Student: The target is the OriC-binding nucleoid-associated protein from Atlantibacter: MTVQDYLFKFRKITTLESLEKLFDHLNYSLSDNQEMINMYRAADHRRAEIVSGGRLYDLGQVPKTVWRFVQ

The starting antibody Fv, numbered sequentially along each chain, is: VH: EVQLVESGGGLVQPGRSLRLSCTASGFRRQIKNMSWVRQAPGKGLEWVAEIASTSGDVHTEYAESVKGRFTISRDDSKSIVYLQMNSLRTEDTALYYCTRPPSLSPFLDDGGDSNTAVWGKGTTVTVSS VL: DIQMTQSPSSVSASVGDRVTITCRASQSVYIFLNWYQQKPGKAPKLLIYAAKKLQSGVPSRFSGSGSGTDFTLTISSLQPEDFASYFCQQMGGDPVTFGGGTKVEME

Predicted structure:
């Protein structure tokens, strides 16, 4: 699955709490390094969207200032 | 529980180098954003440098007063952030804090108190002949 | 860089007084302004984030206001533990910058 594919899965989630539950599940269940990298990038992107009040960004388009609100 | 601990400060002569370390512990996840902030004796706070990891990229920023002389870096496997300080000057004399800046979004309904600013106690750097 | 001009640099006040501290940014930082309290020998403590949002555990006598370039921290009724230095911090631009600080002292 690509970064975009994981992002579509995460976009069904609107709270950080639910996102972290799905992230922890995928992090435990995935074993392929490329799959994990793609999932991590998508999860970070979705975290940025949620902390922006649900604003959607294309991959690579999250403003630098938004990243200051992401843990 | 969550804690930042600075080390590596000391007394050095102008033109010499020091490396500060900031060790993080008790955090639920790998810290994405860390900064160094310094405070000269009797003076205000001065932001020095920032390192951020986002979407697999690492970004650094520096105050103009230190650009070209200081380098911030991190070792994620050890949860340590470093500040390499080269060509030290007397005006670099300060208490150096590492901090995880607040990541509290104004756009979230609840606000997250677990994302508040975290500061270490600081490590003293004195640059004197 | 975005310059933060904080005023006054010091204020003498008594318990019960209203204290007002201002920060002015050289260009807009929208709402991305924090206020910190620092006591001698201690690390700064976050009071206010996003210009006006009160950090958890901070007494309601602290309030923040403003957006864009002009920001205010107000202590509605000064308490003995409020004698400290206060700093604003903008996070809306690069690099992050602090105001020069305001020392609140007992009269």
């Amino acid at each position: 699955m690509t970064v975009q594919d994981y992002l579509f899965k995460f976009r069904k989630i609107t709270t950080l709490e639910s996102l972290e539950k799905l992230f922890d599940h995928l992090n435990y269940s995935l074993s392929d390094n490329q799959e994990m990298i793609n999932m991590y990038r998508a999860a970070d992107h979705r975290r940025a969207e949620i902390v922006s009040g649900g604003r959607l960004y294309d991959l690579g388009q999250v403003p630098k200032t938004v990243w200051r609100f992401v843990q | 529980e969550v804690q930042l601990v600075e080390s590596g400060g000391g007394l050095v002569q102008p033109g010499r180098s020091l490396r500060l370390s900031c060790t993080a512990s008790g955090f639920r996840r790998q810290i994405k954003n860390m900064s160094w902030v310094r405070q000269a004796p009797g003076k205000g706070l001065e932001w020095v440098a920032e390192i951020a990891s986002t979407s697999g990229d690492v970004h650094t920023e520096y105050a103009e007063s230190v650009k070209g002389r200081f380098t911030i870096s991190r070792d994620d496997s050890k949860s340590i952030v470093y500040l390499q300080m080269n060509s030290l000057r007397t005006e670099d004399t300060a208490l150096y804090y590492c901090t995880r800046p607040p990541s509290l979004s104004p756009f979230l309904d609840d606000g997250g108190d677990s994302n508040t600013a975290v500061w270490g106690k600081g490590t003293t750097v004195t640059v004197s002949s | 860089d975005i310059q933060m001009t904080q005023s006054p640099s010091s204020v003498s006040a008594s318990v019960g007084d209203r204290v007002t501290i201002t920060c002015r940014a050289s260009q807009s930082v929208y709402i991305f302004l924090n206020w910190y309290q620092q006591k001698p020998g201690k690390a700064p403590k976050l009071l206010i984030y996003a210009a006006k949002k009160l950090q958890s555990g901070v007494p309601s006598r602290f309030s923040g206001s403003g957006s864009g370039t002009d920001f205010t921290l107000t202590i509605s009724s000064l308490q003995p533990e409020d004698f400290a230095s206060y700093f604003c911090q903008q996070m809306g631009g690069d690099p992050v910058t602090f105001g020069g600080g305001t020392k609140v002292e007992m009269e």

What is the site like?

Tutor: It is mostly helical. The target offers hydrophobic side chains such as Ile50, Val51, Trp67 and Phe69, acidic Glu20 and Asp44, and basic Lys64 and Arg68. The starting antibody has no reliable placement on the target. All structures and binding effects here are computed, with nothing measured.

Student: Explain what glutamine in place of heavy-chain Arg100, methionine in place of heavy-chain Leu108 and tryptophan in place of light-chain Met91 do to binding.

Tutor: They impair predicted binding. Neither parent nor mutant docks convincingly, so contacts cannot say why.

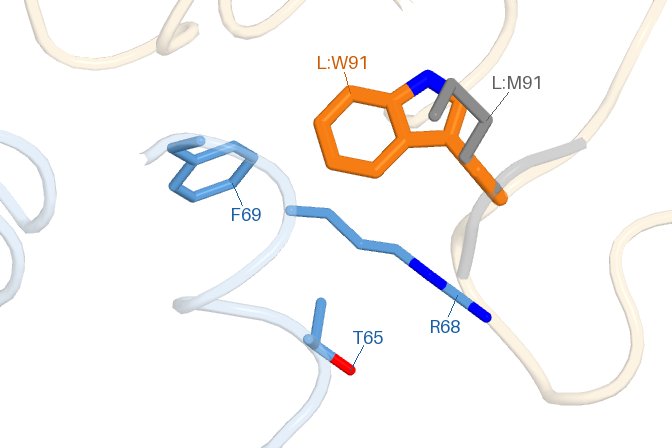
Tryptophan in place of light-chain Met91, with the old side chain gray, the new one orange, and target Thr65, Arg68 and Phe69 blue. Each close-up shows one of several predicted models, with close polar atoms joined by dashes; some don't hold up in repeat predictions, and the text doesn't count them.

Student: Are valine in place of heavy-chain Leu104, aspartate in place of heavy-chain Asn115 and lysine in place of light-chain Asp94 expected to enhance or reduce affinity?

Tutor: They are expected to reduce it, again without a dependable interface to interpret.

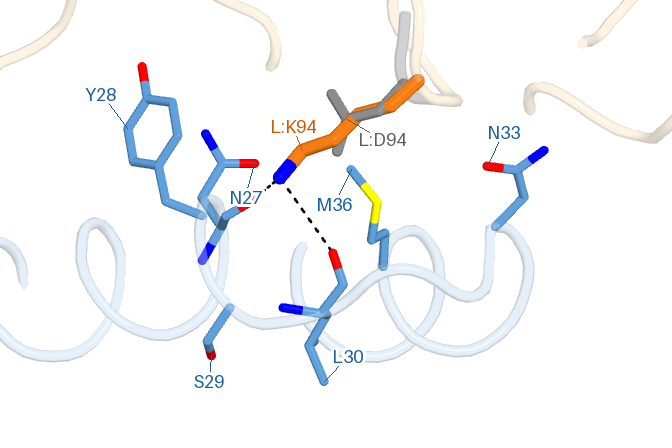
Lysine in place of light-chain Asp94, overlaid in the mutant's pose near target Asn27, Tyr28 and Ser29.

Student: With isoleucine in place of heavy-chain Arg29, aspartate in place of heavy-chain Asn115 and threonine in place of light-chain Gly93, does binding go down?

Tutor: Yes, predicted binding goes down, and the placement remains uncertain.

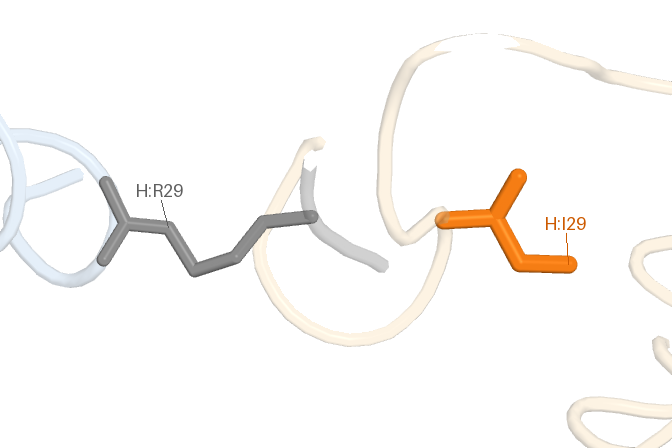
Isoleucine in place of heavy-chain Arg29, overlaid in the mutant's pose with no target residue nearby.

Student: What happens to affinity with phenylalanine in place of heavy-chain Ser105 and glutamine in place of light-chain Met91?

Tutor: Computed affinity falls, with no trustworthy contacts to explain it.

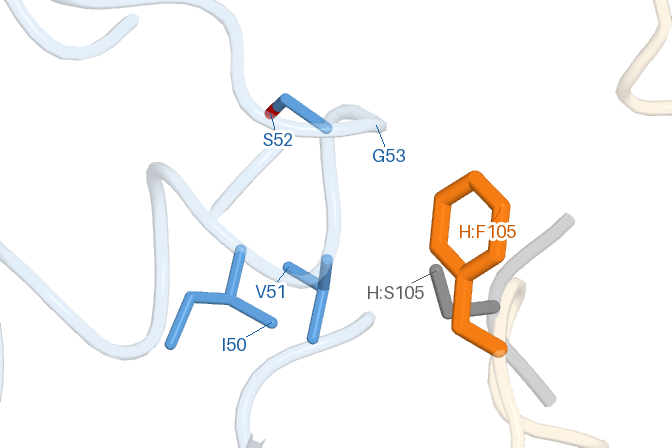
Phenylalanine in place of heavy-chain Ser105, overlaid in the mutant's pose near target Ile50 through Gly53.

Student: Tell me whether proline in place of heavy-chain Thr54, serine in place of heavy-chain Pro106 and leucine in place of light-chain Met91 affect binding.

Tutor: They don't appear to in the prediction. Docking stays unresolved, and the starting design remains the parent.

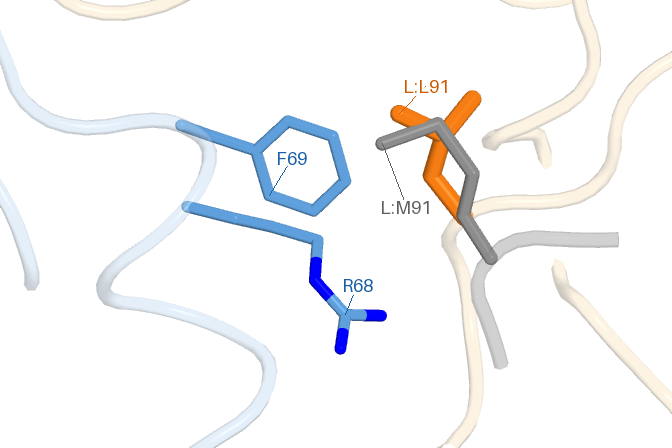
Leucine in place of light-chain Met91, beside target Arg68 and Phe69.

Student: What do serine in place of heavy-chain Asn33, tyrosine in place of heavy-chain Ser114 and asparagine in place of light-chain Met91 do?

Tutor: They enhance predicted binding, and this mutant becomes the parent. A credible pose now emerges. Heavy-chain Ser33 hydrogen-bonds to target Gln71, while heavy-chain Tyr114 rests against target Leu16 and hydrogen-bonds to Glu20, as suits a ring bearing a hydroxyl. Light-chain Asn91 makes a backbone hydrogen bond to target Arg68. All three make contacts, so none can take sole credit.

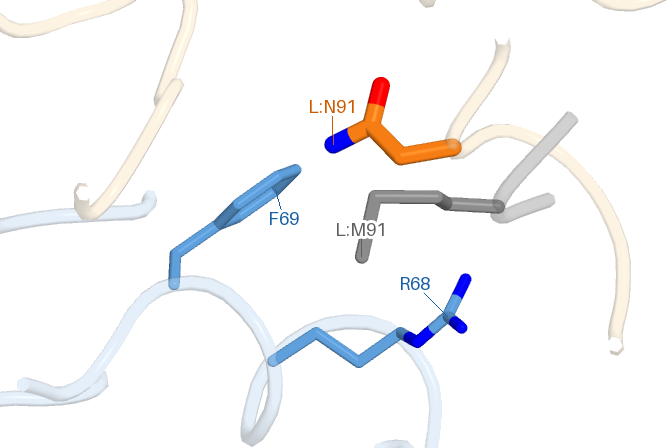
Asparagine in place of light-chain Met91, beside target Arg68 and Phe69.

Student: Should asparagine in place of heavy-chain Ser105, leucine in place of light-chain Asn91 and isoleucine in place of light-chain Val96 enhance or reduce affinity?

Tutor: They are expected to reduce it, and the pose becomes unreliable. In the parent, heavy-chain Ser105 hydrogen-bonds to the backbone of target Val51 and nestles against Val51 and Phe69, where asparagine may be too large. Light-chain Asn91 bonds to target Arg68 and light-chain Val96 grazes it, so those edits could also contribute.

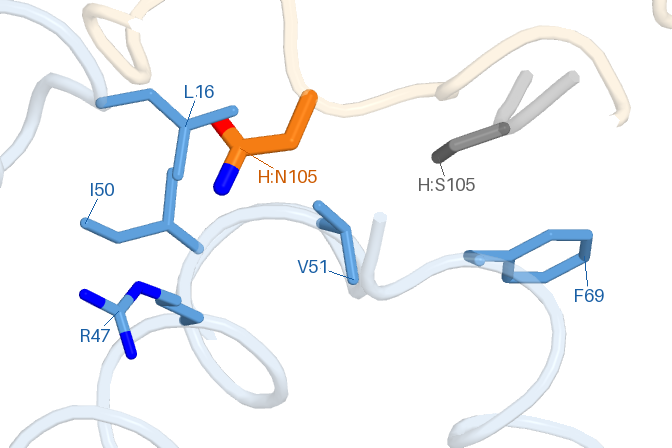
Asparagine in place of heavy-chain Ser105, overlaid in the parent's pose near target Ile50, Val51 and Phe69.

Student: Does binding drop with isoleucine in place of Ala52, proline in place of Thr54 and glutamate in place of Asp57, all heavy-chain?

Tutor: No, predicted binding rises greatly, giving a new parent. Ala52 has no steady contact, whereas Ile52 reaches target Lys64 and Trp67. Pro54 keeps threonine's contact with target Trp67 and adds Asp44. Position 57 goes from no lasting contact to brushing target Gly60 and Trp67.

Nearby, heavy-chain Ser55 trades target Trp67 for Tyr40, and heavy-chain Lys32 gains contact with target Asp44 and a hydrogen bond to the Gln71 backbone. More nonpolar surface against the target's tryptophan plausibly helps, though no edit is isolated.

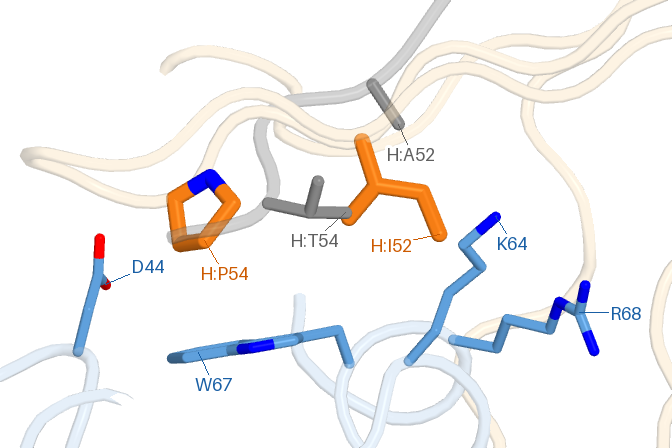
Proline in place of heavy-chain Thr54 and isoleucine in place of heavy-chain Ala52, with target Asp44, Lys64, Trp67 and Arg68.

Student: What happens to affinity with asparagine in place of heavy-chain Gly56 and isoleucine in place of heavy-chain Leu104?

Tutor: Modelled affinity falls sharply. Position 56 loses a faint contact with target Arg41, and position 104 still skims target Phe69. That hardly explains the drop; perhaps the loop needs glycine's backbone freedom.

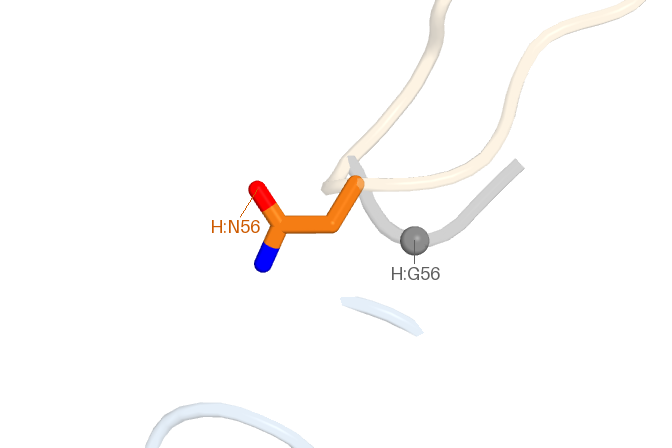
Asparagine in place of heavy-chain Gly56, overlaid in the mutant's pose with no target residue nearby.

Student: Tell me whether glycine in place of Glu57, glutamate in place of Pro102 and alanine in place of Leu104, all heavy-chain, affect binding.

Tutor: They seem to: predicted binding weakens. Positions 57 and 102 lose marginal contacts, while 104 still grazes target Phe69. The cost may be indirect: target Lys64 loses its packing with heavy-chain Ile52 and its salt bridge with light-chain Asp94, though it gains a backbone hydrogen bond with heavy-chain Thr60.

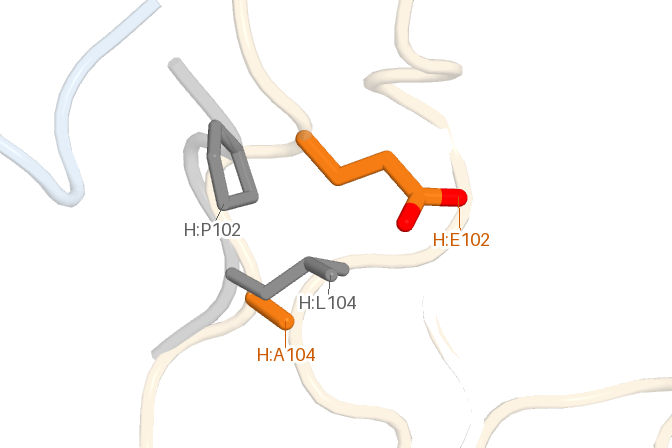
Glutamate in place of heavy-chain Pro102 and alanine in place of heavy-chain Leu104, with no target residue close enough to draw.

Student: Explain what aspartate in place of heavy-chain Glu57 and leucine in place of light-chain Phe32 do.

Tutor: They leave predicted binding about unchanged, and the parent stays. Leucine lies against target Phe69 as phenylalanine does, suggesting that an aromatic ring is optional there. Asp57 gives up glutamate's faint contacts, heavy-chain Pro54 leaves target Asp44, and heavy-chain Tyr114 gains a backbone hydrogen bond to target Gln71. Tolerance of the original aspartate hints that the earlier gain owes more to heavy-chain positions 52 and 54.

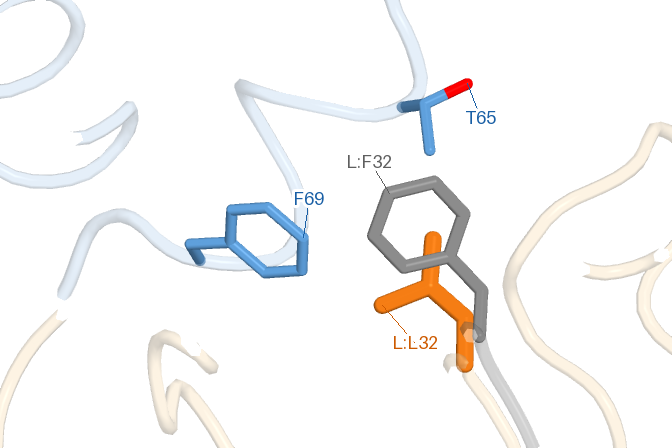
Leucine in place of light-chain Phe32, beside target Thr65 and Phe69.

Student: Are leucine in place of Glu57, phenylalanine in place of Leu104 and proline in place of Phe107, all heavy-chain, affinity-enhancing or affinity-reducing?

Tutor: They are expected to be strongly reducing, and no dependable pose survives. The parent's Glu57 and Leu104 only brush the target, but its Phe107 covers target Ser52 and Gly53. Proline removes that flat ring and constrains the backbone, a possible cause that cannot be separated from the other edits.

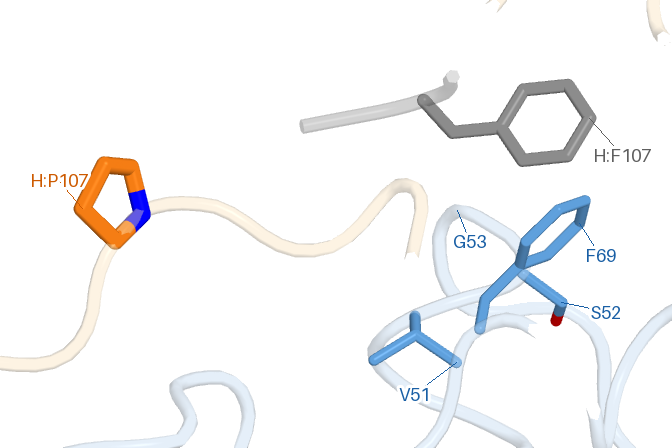
Proline in place of heavy-chain Phe107, overlaid in the parent's pose near target Val51, Ser52, Gly53 and Phe69.

Student: With arginine in place of heavy-chain Gln30 and glycine in place of heavy-chain Asn115, does binding go down?

Tutor: No, computed binding goes up, and both edits enter the parent. Their own contacts don't explain it: position 30 still has no steady partner, and 115 still grazes target Gln71. However, heavy-chain Ser103 gains a backbone hydrogen bond to that glutamine, and heavy-chain Leu108 gains packing against target Ile50. Glycine may let CDR-H3 settle better.

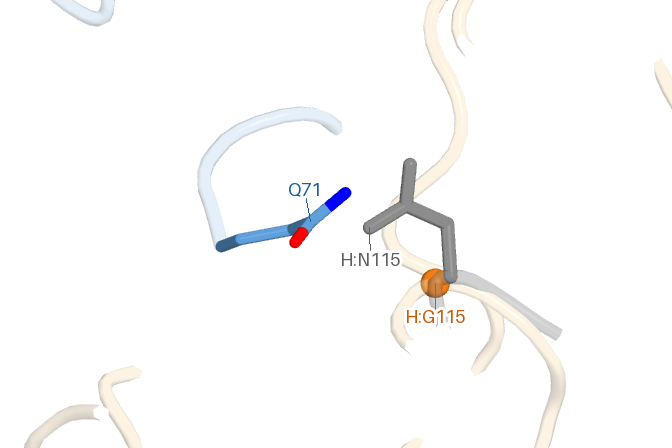
Glycine in place of heavy-chain Asn115, beside target Gln71.

Student: What happens with glutamine in place of Arg28, alanine in place of Leu104 and lysine in place of Leu108, all heavy-chain?

Tutor: Predicted affinity falls steeply. Leu108 sits against target Ile50 and Val51, whereas lysine only brushes Leu16 and Ile50; a charge probably suits this greasy patch poorly. Position 28 also loses a faint contact with target Gln71, and heavy-chain Ser103 loses its bond there. Position 104 still skims target Phe69.

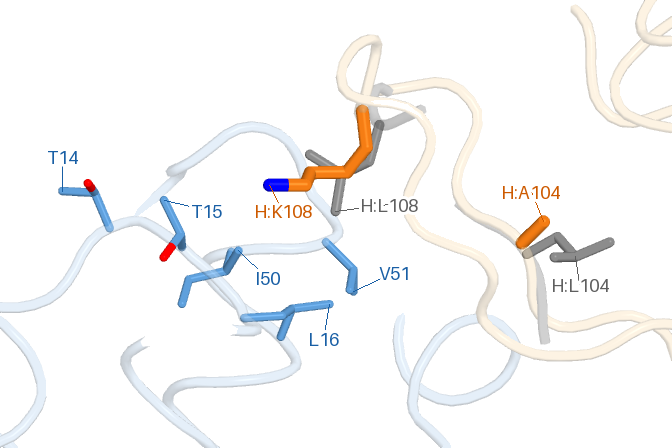
Lysine in place of heavy-chain Leu108 and alanine in place of heavy-chain Leu104, with target Leu16, Ile50 and Val51.

Student: Tell me whether leucine in place of heavy-chain Met34 and proline in place of heavy-chain Gly56 affect binding.

Tutor: They seem to: modelled binding weakens greatly. Position 34 has no steady target contact either way. Proline presses on target Arg41, which glycine only grazes, and heavy-chain Arg100 and Tyr114 gain contacts. But heavy-chain Pro54 loses its packing against target Asp44, and heavy-chain Ser55 loses both its hydrogen bond to that aspartate and its contact with target Tyr40. As with asparagine, replacing glycine may distort the loop.

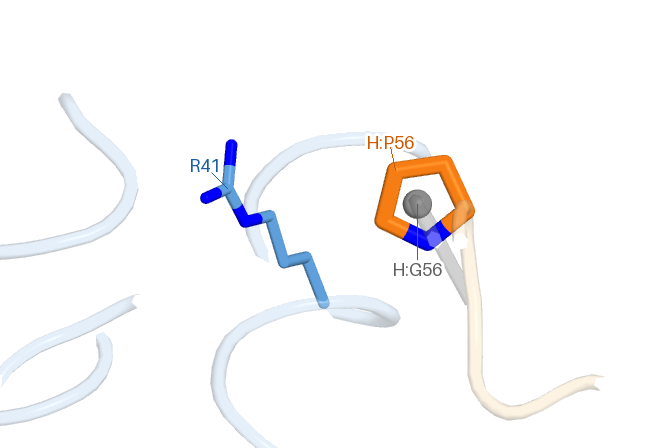
Proline in place of heavy-chain Gly56, beside target Arg41.

Student: What do serine in place of heavy-chain Pro106 and tryptophan in place of heavy-chain Phe107 do?

Tutor: They severely impair predicted binding. Serine loses proline's contact with target Phe69, and tryptophan meets target Leu16 instead of Ser52 and Gly53. Heavy-chain Ser103 and Ser105 lose their hydrogen bonds to target Gln71 and Val51. A looser backbone and larger ring may displace CDR-H3, and contacts gained elsewhere don't compensate.

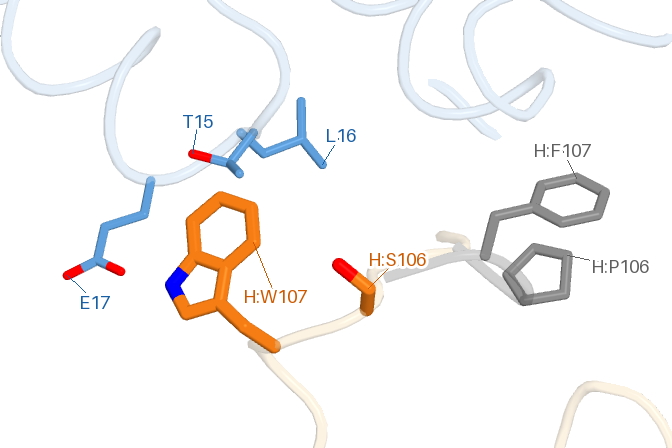
Tryptophan in place of heavy-chain Phe107 and serine in place of heavy-chain Pro106, overlaid in the mutant's pose near target Thr15, Leu16 and Glu17.

Student: Which design comes out best?

Tutor: The one carrying heavy-chain Arg30, Ser33, Ile52, Pro54, Glu57, Tyr114 and Gly115, plus light-chain Asn91: VH: EVQLVESGGGLVQPGRSLRLSCTASGFRRRIKSMSWVRQAPGKGLEWVAEIISPSGEVHTEYAESVKGRFTISRDDSKSIVYLQMNSLRTEDTALYYCTRPPSLSPFLDDGGDYGTAVWGKGTTVTVSS VL: DIQMTQSPSSVSASVGDRVTITCRASQSVYIFLNWYQQKPGKAPKLLIYAAKKLQSGVPSRFSGSGSGTDFTLTISSLQPEDFASYFCQQNGGDPVTFGGGTKVEME

It is predicted to bind far better than the start, with moderate confidence in its interface.

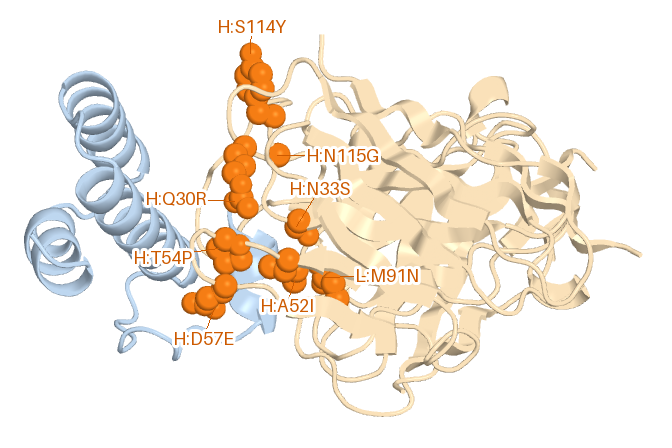
The final complex, with the target pale blue, the antibody pale orange and side chains that differ from the start as orange spheres.

Student: What does this target want from a binder?

Tutor: The predictions favor nonpolar packing from two heavy-chain loops. In CDR-H2, Ile52 and Pro54 meet target Trp67. In CDR-H3, Pro106 meets target Phe69, Phe107 covers target Ser52 and Gly53, and Leu108 meets target Ile50 and Val51.

They also favor complementary charges: heavy-chain Glu50 and Glu61 and light-chain Asp94 facing the target's Lys64 and Arg68 patch, and heavy-chain Arg29 and Lys32 facing target Glu20 and Asp44, respectively. Small polar residues supply hydrogen bonds, notably heavy-chain Ser55, Ser103 and Ser105 and light-chain Asn91.

Because the edits come in groups, individual lessons remain inferences. In the heavy chain, the predictions argue against replacing Gly56, enlarging Ser105, altering the Pro106 and Phe107 pair, or putting a charge at position 108.